Changing a minibinder against the integrase of Mycobacterium kansasii

The target is integrase from Mycobacterium kansasii: MNTVNRVRITRARAKRLGLTFTQRGTVYTLRDADDITLAVGPLATVDAYLIGRMQPKRPGPRPTTHAPEAWRRDVDDYLICLAAGGQRKSTIRLRRANLCVAARGLGCPPGEVTAEQLVNWLGKQQHLSQEARKSYRTTLRGFFVWLYEMGRVPLYIGDALPVVRVPKAPPRPASDEA

The starting minibinder is: SVEERIEALRREDRRVHRRYLRTFRRLMRVVNAPDRGSPAGVARAERLRRRLRRYRARARALFAELQAAYQEFADSQ

Predicted structure:
Amino acid sequence: MNTVNRVRITRARAKRLGLTFTQRGTVYTLRDADDITLAVGPLATVDAYLIGRMQPKRPGPRPTTHAPEAWRRDVDDYLICLAAGGQRKSTIRLRRANLCVAARGLGCPPGEVTAEQLVNWLGKQQHLSQEARKSYRTTLRGFFVWLYEMGRVPLYIGDALPVVRVPKAPPRPASDEA
Amino acid sequence: SVEERIEALRREDRRVHRRYLRTFRRLMRVVNAPDRGSPAGVARAERLRRRLRRYRARARALFAELQAAYQEFADSQ
């Protein structure tokens, strides 16, 4: 979807919620009826805010209790955003489970995770089926992209996952067993 | 202006992100190479890791500057 279409959709969402959406250059601002700034930044920041404000037809996801403390708020906010965007309950449960497992395995706050740590952790999941590994890759990429778009982390390291996940070189004898 | 500063910061942020990913991909080639365990291979990987740490530090600084600039912009409206 191109930027013109994304802006049109975002503006329509803001209008539907009774909010003021303005653009000045490349900076987008969202304000409520009392002129309180709700979001300011690139389009993705305002878009993510609006998706999270959309009223779901059913109760939001339950709080995440099986992740390290440093991850819980970010995971919960992300899952609420997915629910507001229309994701199924089963998908949200799967994303939560994947994030909880990855968070425990990575062992540091989301903002401290490096591309090397992320790729190495995923590569160590050799006991998982290809479907499960793909599910973790999809979850982690989406989460870290969202964290960056929401201004919660300084790097969008999720883009490292698809490029380095599957080596192209032919198999070689394991040197550490020689 | 605040807007011009935001634009300049965003350009630098995109540049830092591209360099971070490129350097990371180079690191992955080095740590998967046949000579990865040699003194030269280890040293090469460590140089790349140091560069990645510097790019990350730069990204953090830009992140803080952008947040401040966005707040200044919002306050001026």

All structures and binding outcomes described here come from computation, and none has been measured.

What happens with L27R, in the binder's first helix? The change is computed to be favorable and gives the new running best. L27 only grazes target E116, and R27 finds no lasting partner, while binder R49 loses its salt bridge to E116. The contacts do not explain the gain.

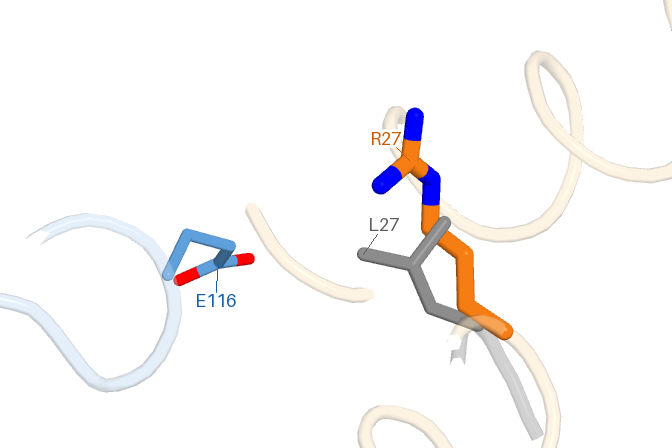
L27R beside target E116, with the old side chain gray, the new one orange and the target blue. Throughout, dashed lines are the polar contacts of just the one model drawn; the text goes by what most predictions agree on, which may be fewer bonds.

How does R60Q, in the second helix, fare? It underperforms the running best in silico by a wide margin and is dropped. Both side chains rest against target P154, so the loss may reflect arginine's reach or its charged guanidinium group, which glutamine lacks.

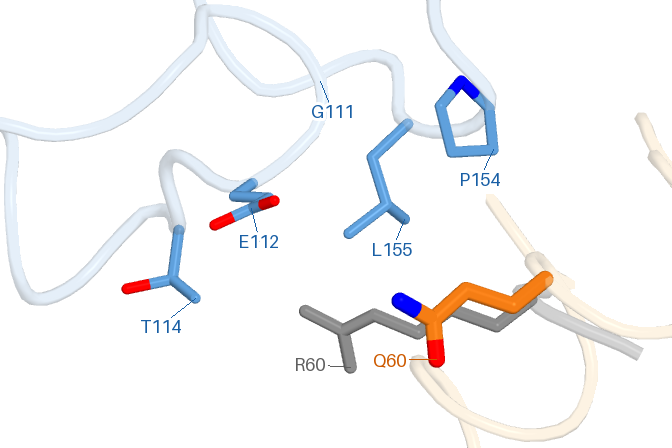
R60Q with target G111, E112 and P154.

What does Y20F do in the first helix? The design is predicted to bind much worse, so Y20 stays. Phenylalanine still touches target A115 and adds target L155, but it has no hydroxyl to hydrogen bond with the A115 backbone. That bond appears to be worth more than the extra packing.

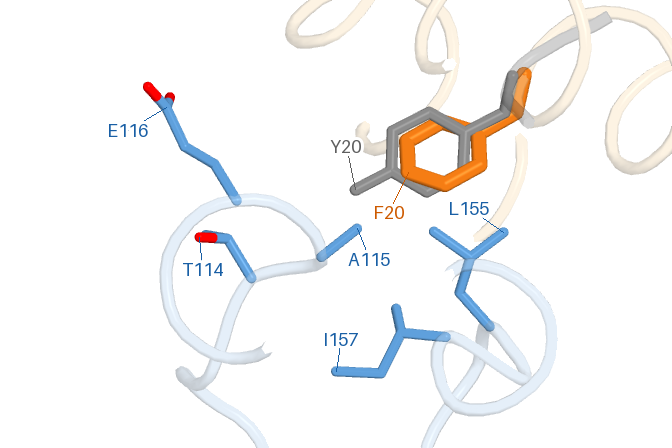
Y20F with target A115 and L155.

What about H17F, a turn earlier? The calculation strongly disfavors it. Binder H17 nestles among target Y148, L155 and Y156 and hydrogen bonds to the loop backbone at P154 and Y156. With F17, the binder cannot be placed reliably. Phenylalanine has no ring nitrogens to make those bonds, which is a likely cause.

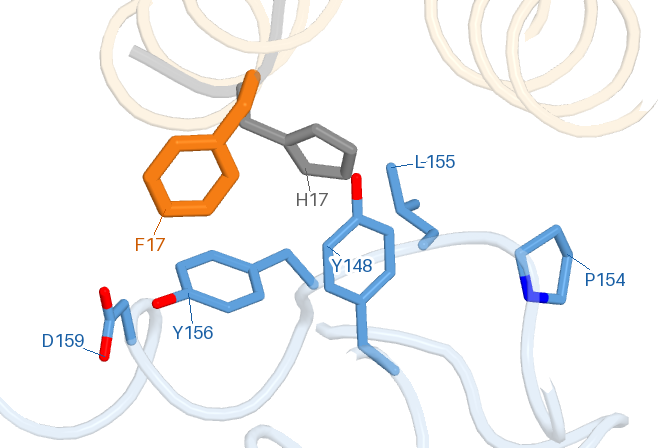
H17F with target Y148, P154, L155 and Y156.

How does the first helix respond to L21V? The change is predicted to be very harmful and is set aside. Leucine reaches target Y156 and A160, whereas valine meets target D159 instead. The shorter side chain probably fills this spot poorly, and its early branching is also less suited to a helix.

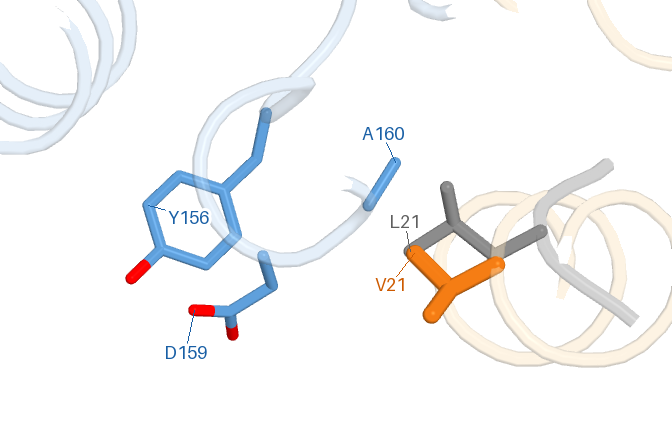
L21V with target Y156, D159 and A160.

Does E7Y, early in the first helix, make a difference? It is predicted to be harmless but no real help, so E7 remains. Glutamate touches target T26 and hydrogen bonds to it, while tyrosine makes no persistent contact. That interaction seems dispensable.

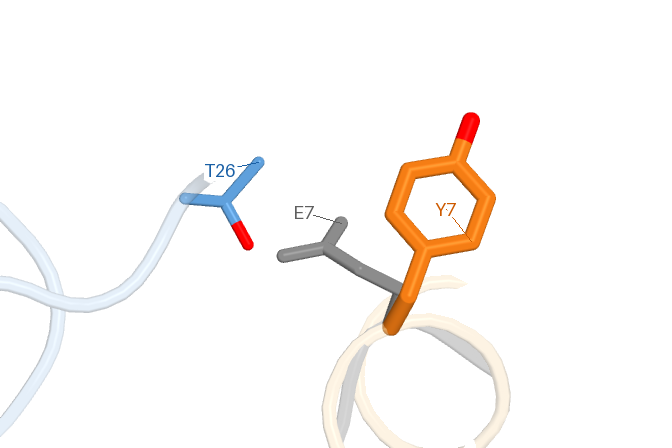
E7Y beside target T26.

What comes of R60K, which keeps the positive charge at this second-helix position? It is computed to be highly unfavorable. Lysine preserves the contact with target P154 and even adds a salt bridge to target E112. Taken with R60Q, this suggests that arginine's particular shape or hydrogen bonding matters beyond charge, though the contacts do not show how.

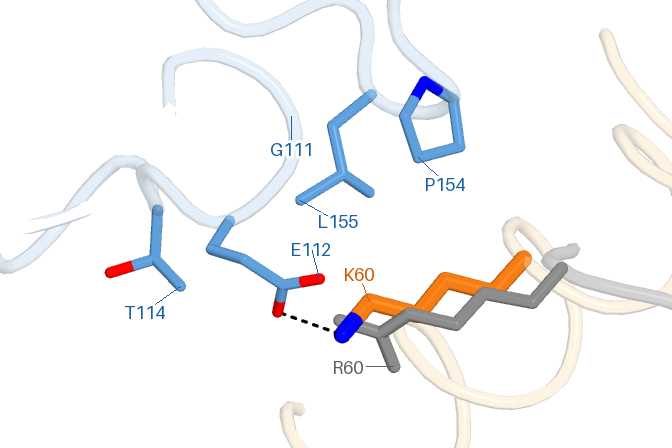
R60K with target E112 and P154.

And R56L, a turn earlier in that helix? This design is predicted to bind far worse than the running best and is discarded. Binder R56 lies against target T114 and L155, but leucine reaches only L155. Losing T114, or placing a nonpolar group near a polar patch, may account for the drop.

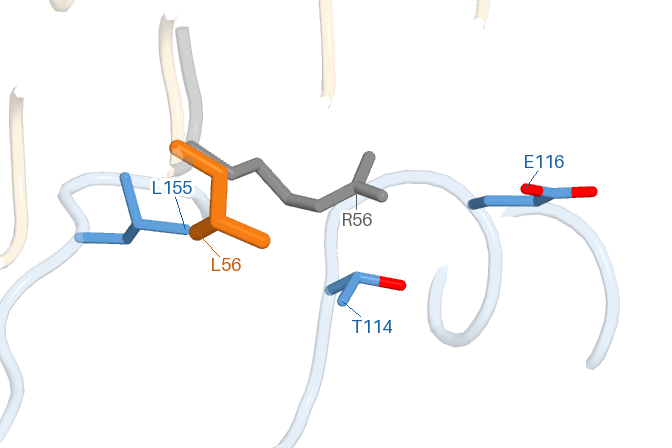
R56L with target T114, E116 and L155.

What is the effect of F24K in the first helix? It underperforms badly in silico. The F24 ring covers target A115, E116, V119 and A160, all in helices, and with lysine no dependable arrangement of the complex emerges. Despite E116, this patch is largely nonpolar and probably suits a broad ring better than a flexible, charged chain.

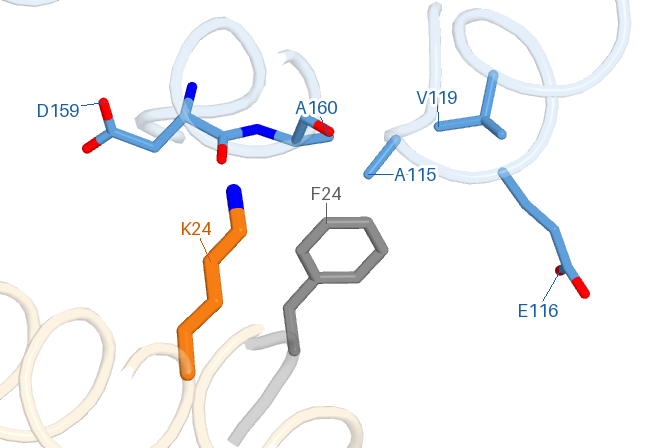
F24K with target A115, E116, V119 and A160.

How does D13M, also in the first helix, turn out? It is heavily disfavored by the calculation, and D13 is kept. Aspartate hydrogen bonds to target Y148, whereas methionine merely brushes target P154. A new contact between binder M28 and target V119 apparently cannot make up for the lost bond.

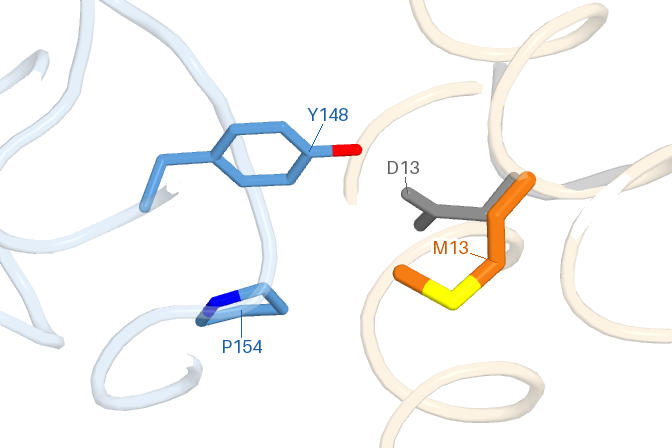
D13M with target Y148 and P154.

Does V2L, at the start of the first helix, matter? It performs about like the running best in silico and is not adopted. Neither side chain stays in touch with the target, which fits the lack of effect.

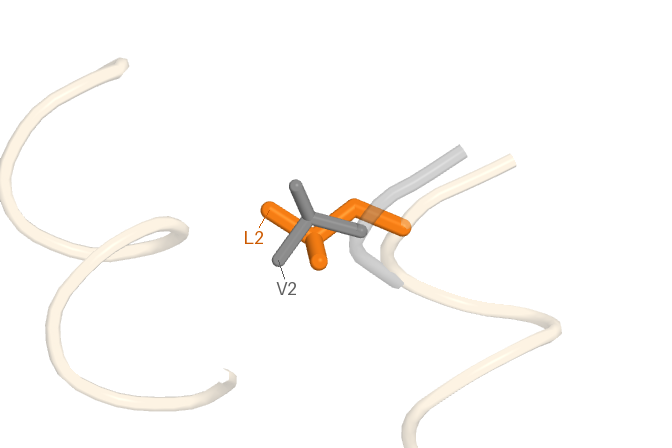
V2L, with no target residue near enough to draw.

What happens when the first helix takes H17R? The change is predicted to be severely harmful. Arginine still leans on target Y148 and Y156, but gives up target L155 and the backbone hydrogen bonds to P154 and Y156. Together with H17F, this suggests that the site needs histidine's combination of a compact ring and well-placed polar atoms.

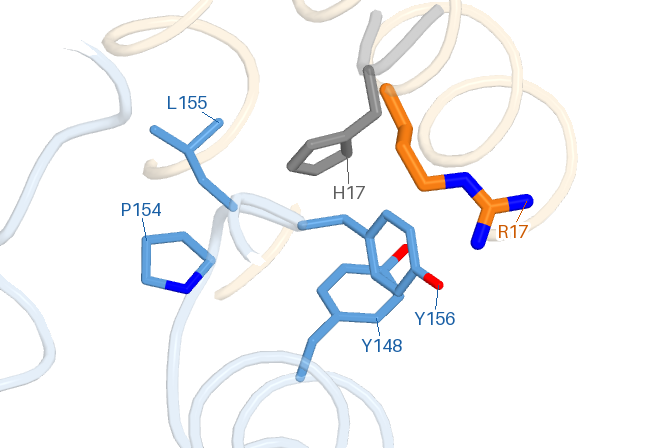
H17R with target Y148, P154, L155 and Y156.

How does F73M, late in the second helix, compare? It is computed to be roughly neutral, so F73 stays. Methionine covers the same target strand residues, R24 and V27. Binder S76 and Q77 also pick up target R24, and binder R10 hydrogen bonds to target T26, without a net gain. An aromatic ring seems optional here.

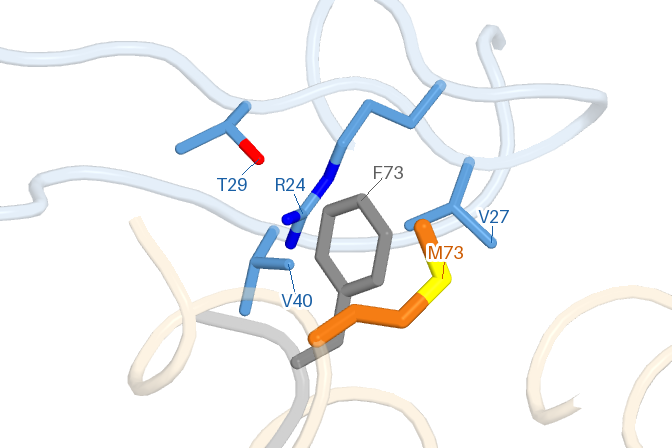
F73M with target R24 and V27.

What does F63Y do in the second helix? The design is predicted to bind much worse and is rejected. F63 lies along the target loop from G151 to P154. Tyrosine adds a hydrogen bond to the G151 backbone but loses target R152. The hydroxyl may push the ring out of its best position, so a new hydrogen bond is no guarantee of improvement.

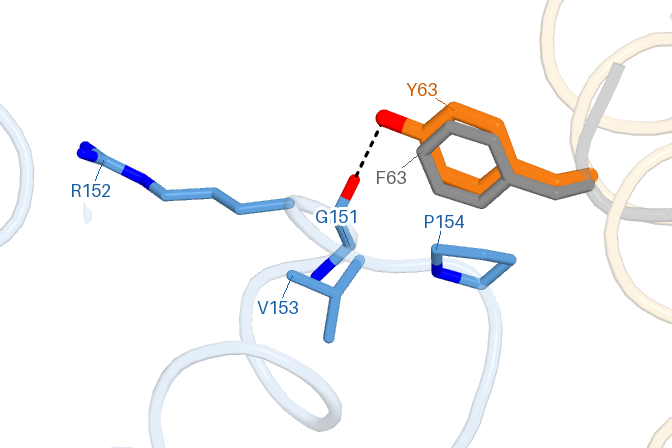
F63Y with target G151, R152, V153 and P154.

What follows from R56E, a charge reversal in the second helix? It outperforms the running best in silico and is carried forward alongside L27R. Glutamate keeps the contacts with target T114 and L155, and binder R49 regains its salt bridge to target E116. Binder R27 also pairs with E116 in this design. Removing the positive charge is not enough, since R56L does that too. Glutamate may help by retaining T114 while easing repulsion among the binder's many arginines.

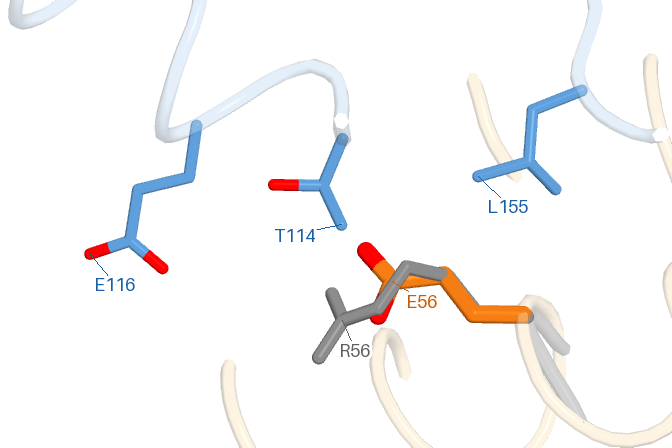
R56E with target T114, E116 and L155.

What about S76I, at the end of the second helix? The calculation neither favors nor disfavors it appreciably, and S76 is retained. Serine and isoleucine alike make no consistent contact with the target, so the added nonpolar surface seems to go unused.

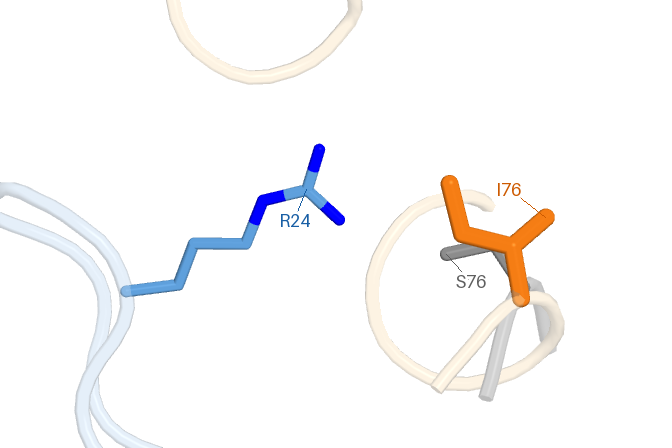
S76I near target R24.

The best design overall carries L27R and R56E and is predicted to bind far better than the starting one, with a confidently modelled interface: SVEERIEALRREDRRVHRRYLRTFRRRMRVVNAPDRGSPAGVARAERLRRRLRRYEARARALFAELQAAYQEFADSQ

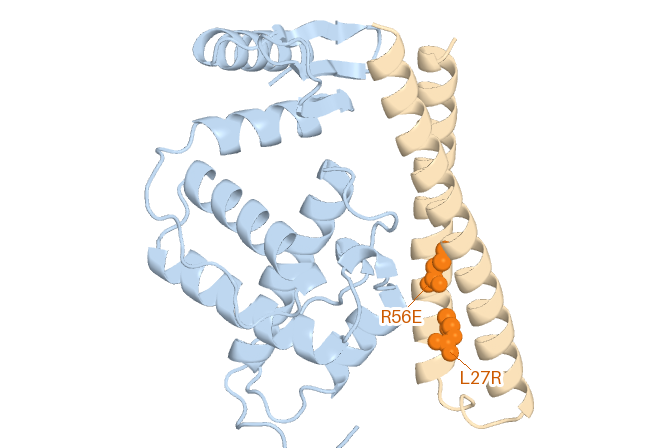
The whole final complex, with the target pale blue, the binder pale orange and the side chains from L27R and R56E as orange spheres.

Against this target, the predictions favor a binder whose first helix combines precise hydrogen bonds with nonpolar packing. They prefer aspartate at binder position 13 for target Y148, histidine at 17 for the backbone of target P154 and Y156, and tyrosine at 20 for the backbone of target A115. Beside these, leucine at 21 and phenylalanine at 24 cover the surface around target A160. On the second helix, they favor arginine at 60 and phenylalanine at 63 against the loop containing target P154. Glutamate is the best residue tried at 56, and arginine is preferred to leucine at 27, a combination in which binder R27 and R49 both pair with target E116.

The calculations argue against even conservative swaps in this core, such as Y20F, L21V, R60K and F63Y. They also disfavor lysine at binder position 24, arginine at 17, and the nonpolar replacements tried at 13, 17 and 56. Binder positions 2, 7, 73 and 76 look more forgiving, though the change tried at each brings no clear predicted gain.